Interviewer: The target is primosomal replication protein N: MEPCNSVTLTACIAETKPLRYTPAGLPALDLKLEHGSKQSEAGVQRDVAAVVKAVAFGALAERLARQALGSLWTFQGFLATPRNAKGLVFHIQDIQQD

The starting minibinder is: SSLAEELAARFSPRQFRRIYRRFMRLMRRRVRRSGSRRLRRLLEEMEEQDEDIEAEFALAENNPNLFIGLIRFLLRKFAAFAQILAQQ

The predicted pose of the binder on its target:
């Protein structure tokens, strides 16, 4: 059985840094995503807000760099902890517009 | 073919990542001991790029051209490090 690390998140693009290039020349984009929803937790409905650090590489990074701030997307990706940092980064693999 | 292409044929990305990590440890040790401003600048540059380099190693498992590009970049940095040491 393969371990799962799959996240689907509907969020708006709150911030982006300028499109950058990795040492080997791969496009990379650093983003901040903002999510809001209502969720059921322990049998109780609550409001949920999340601010998520995210990264995209390659053609997806170029595509996302062209999108308007505030635009709403459903993101598919996985979570990872940077090697020398605390916290999580959401690695975006795919997007769908809402 | 270039040296980077030859190394990409001989080493996997995982094997080369270990070489990169050993190089970084060596650089950190030499900066501590020597106090060289040139070595410190090179180390700072590499530290700023470490997260991207690590991501590229992970992606390189299924992208040979990316792996070759990464090796080419690292070979330039290995050479820069060696050059600085030769001048001390």
């Amino acid at each position: 059985m393969e371990p799962c690390n799959s996240v689907t998140l509907t969020a708006c693009i709150a911030e982006t840094k300028p499109l950058r290039y990795t040492p080997a020349g791969l496009p990379a984009l650093d983003l901040k995503l903002e999510h809001g929803s209502k969720q059921s937790e322990a049998g109780v409905q609550r409001d949920v807000a999340a601010v998520v650090k995210a990264v995209a590489f390659g053609a997806l990074a170029e595509r996302l760099a062209r999108q308007a701030l505030g635009s709403l997307w459903t993101f598919q990706g996985f979570l990872a902890t940077p090697r020398n940092a605390k916290g999580l980064v959401f690695h975006i693999q795919d997007i769908q517009q809402d | 073919s270039s040296l980077a292409e030859e190394l990409a044929a001989r080493f996997s990305p995982r094997q080369f990542r270990r070489i990169y990590r050993r190089f970084m440890r060596l650089m950190r040790r030499r900066v501590r001991r020597s106090g060289s401003r040139r070595l410190r600048r090179l180390l700072e540059e590499m530290e700023e790029q470490d997260e991207d380099i690590e991501a590229e190693f992970a992606l390189a498992e299924n992208n040979p051209n990316l792996f070759i590009g990464l090796i080419r970049f690292l070979l330039r940095k290995f050479a820069a490090f060696a050059q600085i040491l030769a001048q001390q």

Designer: All structures and binding changes here are computed, with no measurement to confirm them.

Interviewer: What does E54P+L66I do to the binder?

Designer: Predicted affinity is far lower. E54 originally forms a salt bridge with target R83, and L66 rests against target L26. The variant cannot be placed reliably. Proline may disrupt the binder's helix 3, though neither substitution is isolated.

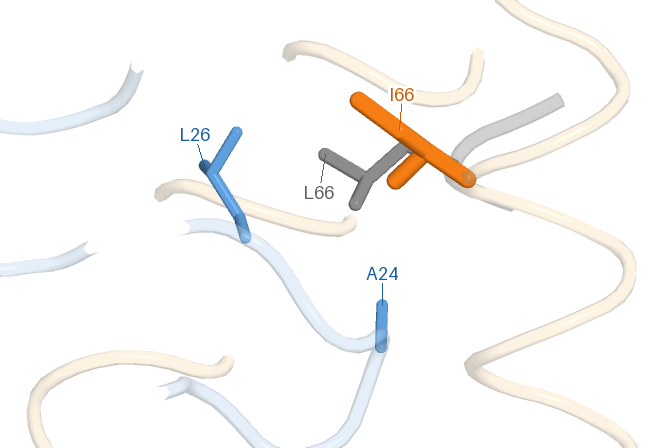
L66I near target A24 and L26, with the old side chain gray, the new one orange and target residues blue. Throughout, dashed lines are the polar contacts of just the one model drawn; some don't hold up in repeat predictions, and the text doesn't count them.

Interviewer: And E56H+L59W+L66W?

Designer: It also gives much lower predicted affinity, with no dependable binding arrangement. E56 normally hydrogen-bonds to target T22 and the A24 backbone, while the leucines meet target F57 and L26. Three rings may crowd that surface.

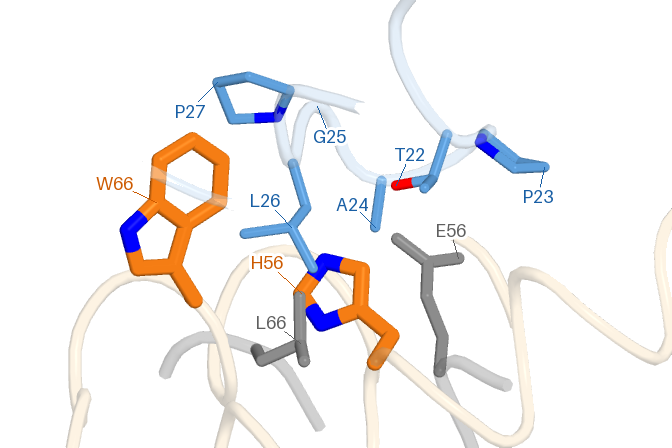
E56H+L66W near target T22, A24 and L26.

Interviewer: What about I53R+E54S+A55L+E56K?

Designer: Predicted affinity falls sharply. The original residues touch target P23, R83, F57 and T22, respectively; the new contacts are uncertain. Removing two acids and adding two bases probably suits this arginine-bearing site poorly.

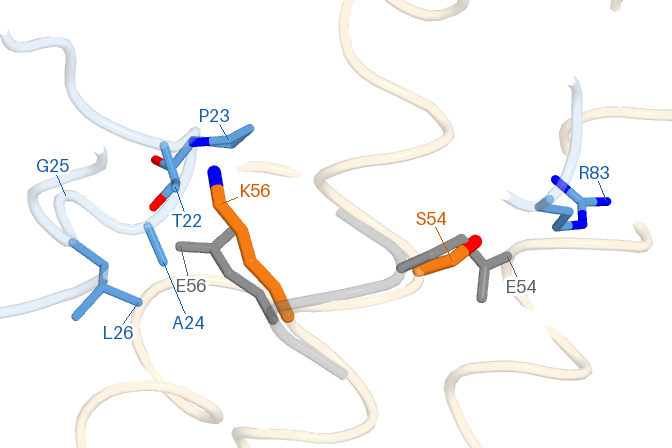
E56K+E54S laid onto the starting pose, near target T22, A24 and R83.

Interviewer: How does D52L+I53M+E54D+L59F fare?

Designer: Its predicted affinity is far lower. L52 still touches target R20 and T22 but cannot keep the salt bridge to R20. The shorter D54 only grazes target R83, and E51 leaves target P82. M53 retains target P23, and F59 reaches target L26 as well as F57. The lost charge pairs plausibly outweigh that extra packing.

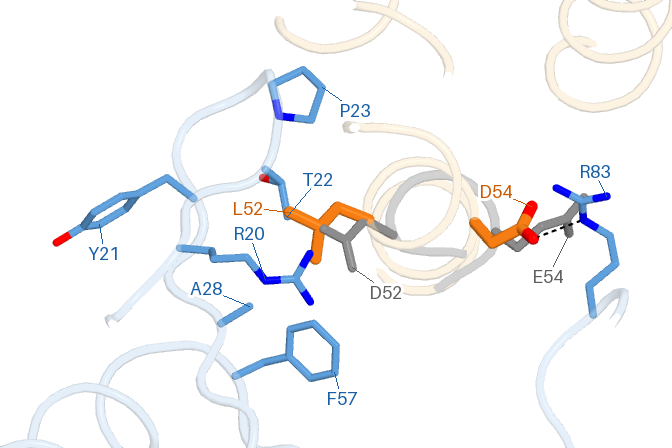
D52L+E54D near target R20, T22 and R83.

Interviewer: What happens with Q49I+A55I+L59Y?

Designer: Predicted affinity is about the same. I49 keeps the contact with target P23, I55 keeps target F57, and Y59 spans target F57 and L26. E51 gains a hydrogen bond to the target's R83 backbone, while I53 loses target P23. There seems to be room for larger side chains around F57.

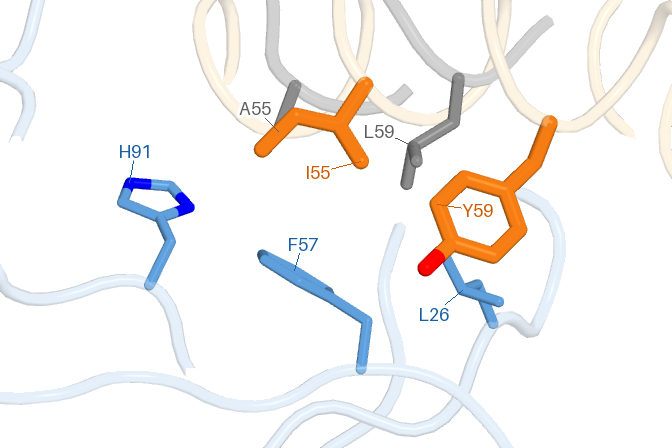
A55I+L59Y near target L26, F57 and H91.

Interviewer: And Q49K+E54M?

Designer: There is little change in predicted affinity. K49 still lies against target P23, M54 gives up the salt bridge to target R83, and L66 picks up target A24. That suggests E54's bridge is dispensable.

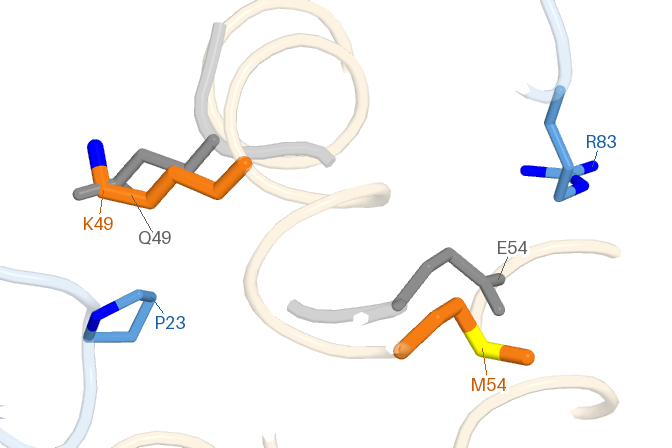
Q49K+E54M near target P23 and R83.

Interviewer: What comes of E51M+D52W+E54D?

Designer: Much lower predicted affinity. E51 previously meets target P82, while D52 and E54 pair with target R20 and R83. The variant has no trustworthy placement, but since replacing E54 can be tolerated, trading the small acid at 52 for tryptophan is a likelier cause.

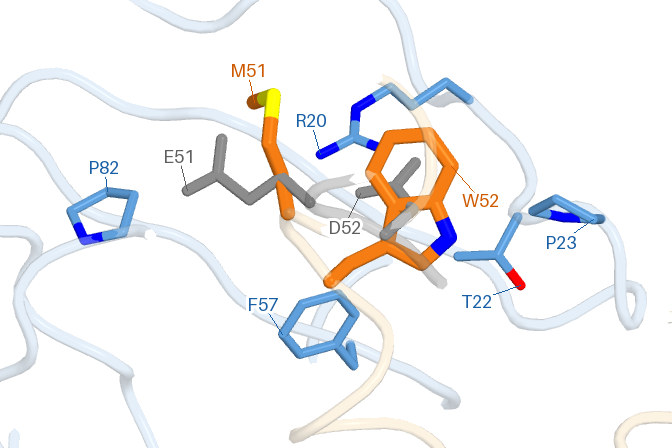
D52W+E51M near target R20, T22 and P82.

Interviewer: How about R21V+D50L+G69Y?

Designer: Predicted affinity holds roughly level. V21 removes a positive charge near target R83, and Y69 leans on target A24, which glycine hardly reaches. L50 touches R83 but loses aspartate's salt bridge to it and hydrogen bond to target N84. Binder E47 takes up both interactions, perhaps compensating, while E54 loses its bridge.

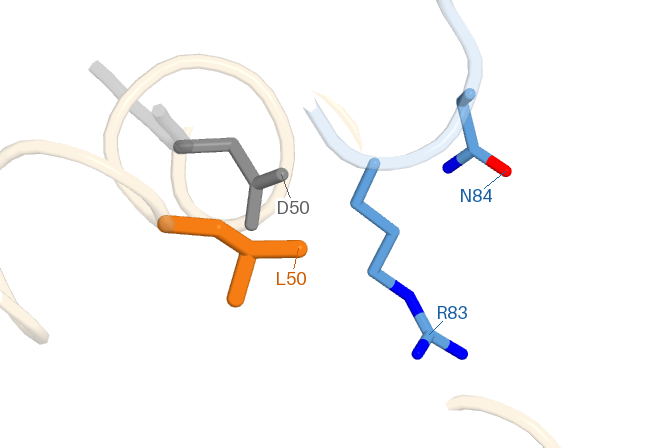
D50L near target R83 and N84.

Interviewer: What does Q49L+D52A+E56H+F73M give?

Designer: A large drop in predicted affinity, with the binder's position unresolved. Q49 and F73 originally contact target P23. Alanine cannot reproduce D52's salt bridge to target R20, and histidine may miss E56's hydrogen bonds.

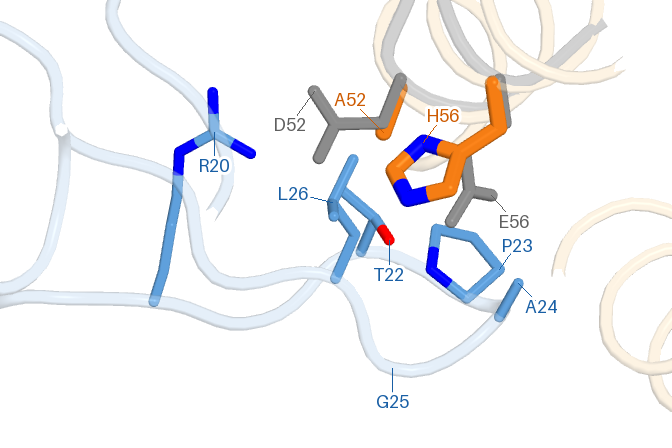
E56H+D52A laid onto the starting pose, near target R20, T22 and A24.

Interviewer: And E56S+L66S?

Designer: Predicted affinity is again far lower, and no reliable complex emerges. Serine may be too short to bond with target T22 and A24 as E56 does, and it offers target L26 little of leucine's nonpolar surface.

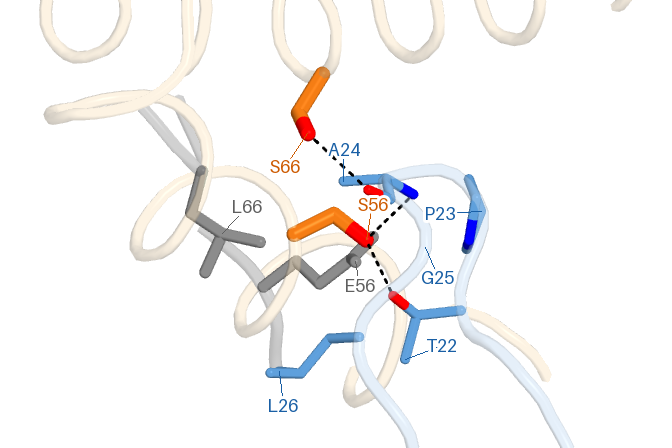
E56S+L66S near target T22, A24 and L26.

Interviewer: What about R21F+E51N+D52P+L59R?

Designer: This round yields much lower predicted affinity. It replaces residues contacting target P82, R20 and F57, and the new contacts cannot be assigned. Proline in a helix and arginine at a hydrophobic contact could outweigh any relief from removing R21's charge near target R83.

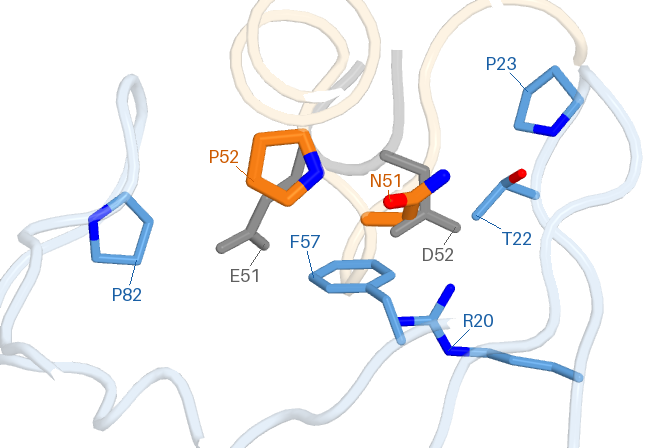
E51N+D52P laid onto the starting pose, near target R20, T22 and P82.

Interviewer: How does D52Y+E56Y compare?

Designer: Predicted affinity is far lower, so the starting sequence remains the working design. Both acids originally meet target T22, with D52 also pairing with target R20. Bulky, neutral tyrosines probably fit poorly there, although the variant's placement is uncertain.

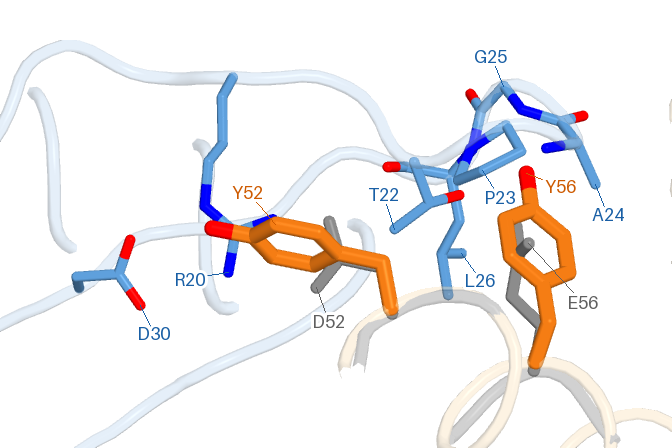
D52Y+E56Y laid onto the starting pose, near target R20, T22 and A24.

Interviewer: What happens with E56D+G69N?

Designer: Predicted affinity is higher, and this becomes the working design. D56 keeps the hydrogen bonds to target T22 and the A24 backbone on a shorter side chain. N69, L66 and L70 now sit against target A24, and L59 reaches target L26, though I53 and E54 lose their contacts. The shorter acid may let helix 4 settle closer, but either substitution could be responsible.

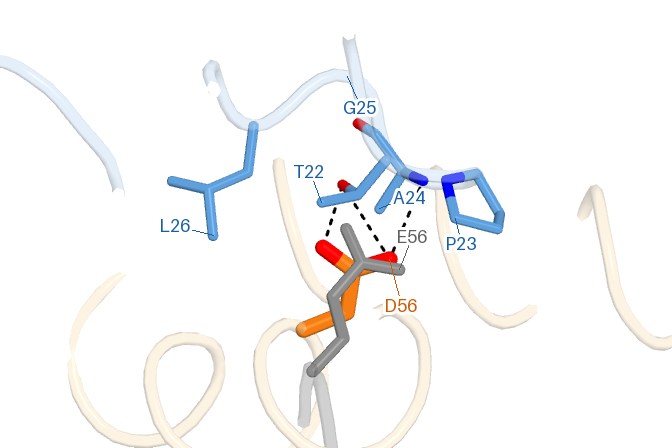
E56D near target T22, A24 and L26.

Interviewer: And E47L+A55V+N65Q on that design?

Designer: It raises predicted affinity, and all three are carried forward. L47 stays against target N84 without glutamate's hydrogen bond, while D50 regains its own bond there. V55 offers target F57 more nonpolar surface than alanine, which may help, although the earlier round containing isoleucine there is neutral. I53 recovers target P23, and L66 leaves target L26. Position 65 has no steady contact before or after, so its role is unexplained.

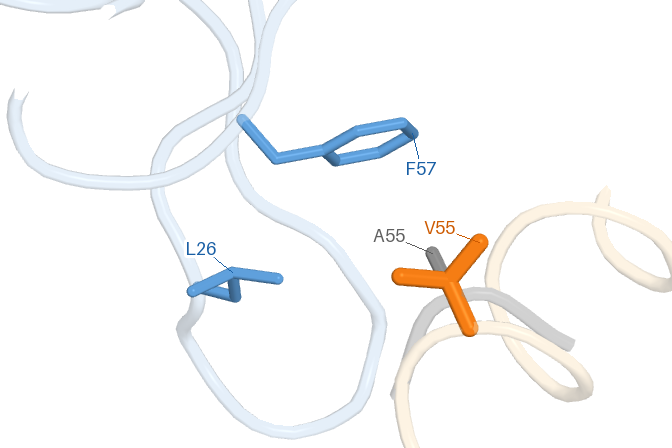
A55V near target L26 and F57.

Interviewer: What does R21E+Q49K+E51T+E61P do?

Designer: Higher predicted affinity makes this the working design. E21 turns a like-charge encounter with target R83 into a salt bridge, a plausible but unisolated source of the gain. K49 preserves the contact with target P23, while T51 only skims target P82 and H91. L70 loses target A24, and loop position 61 still makes no lasting contact.

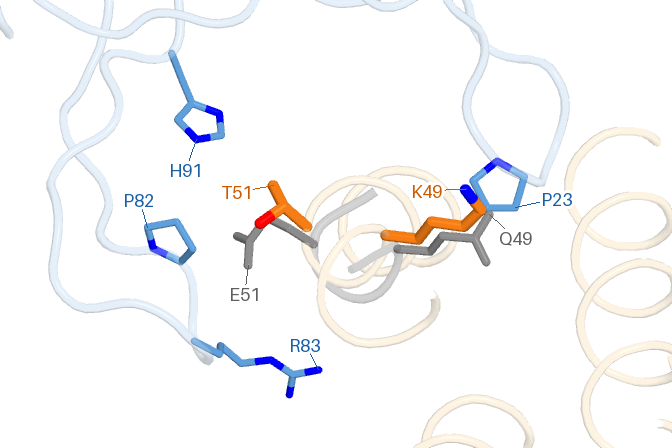
E51T+Q49K near target P23, P82 and H91.

Interviewer: How about R17D+D52T+D56Q+L66I?

Designer: Predicted affinity is far lower, so none is kept. T52 touches target T22 and F57 but loses the salt bridge to target R20. D17 pairs with target R83, yet D50 loses that pairing. Q56 retains both hydrogen bonds, and I66 still meets target A24. Losing the negative charges at 52 and 56 may be the main cost.

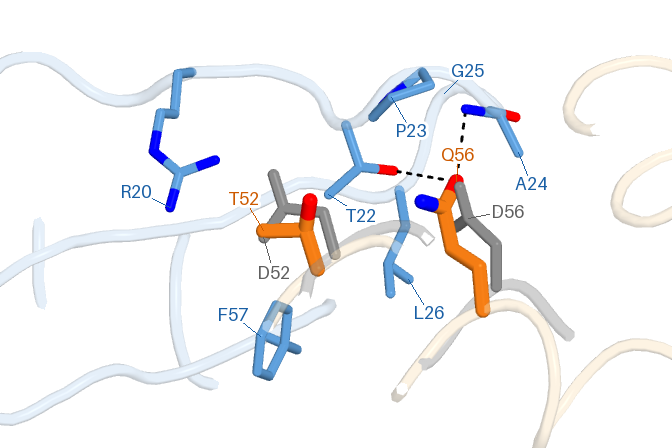
D56Q+D52T near target R20, T22, A24 and F57.

Interviewer: Which design is best overall?

Designer: The one carrying R21E+E47L+Q49K+E51T+A55V+E56D+E61P+N65Q+G69N. Its predicted affinity is far higher than the start's, and its interface is modelled with confidence: SSLAEELAARFSPRQFRRIYERFMRLMRRRVRRSGSRRLRRLLEEMLEKDTDIEVDFALAPNNPQLFINLIRFLLRKFAAFAQILAQQ

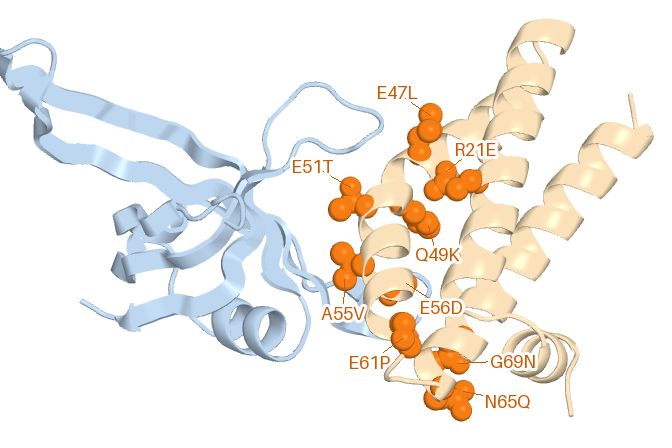
The final complex, with the target pale blue, the binder pale orange and side chains that differ from the start as orange spheres.

Interviewer: What does this target want from a binder?

Designer: The predictions favor an acidic helix 3, with aspartate at 52 pairing with target R20 and aspartate at 56 hydrogen-bonding to target T22 and the A24 backbone. Acids at 21, 50 and 54 suit target R83, though those at 50 and 54 appear replaceable.

Around these, they favor modest hydrophobic side chains: V55 against target F57, L59 against target L26 and L66 against target A24, whose backbone also bonds with the binder's N69. K49, I53 and F73 cover target P23.

They argue against proline within helix 3, replacing D52 or L66, and anything but an acid at 56. Every round with such a change has far lower predicted affinity, although each includes other substitutions too.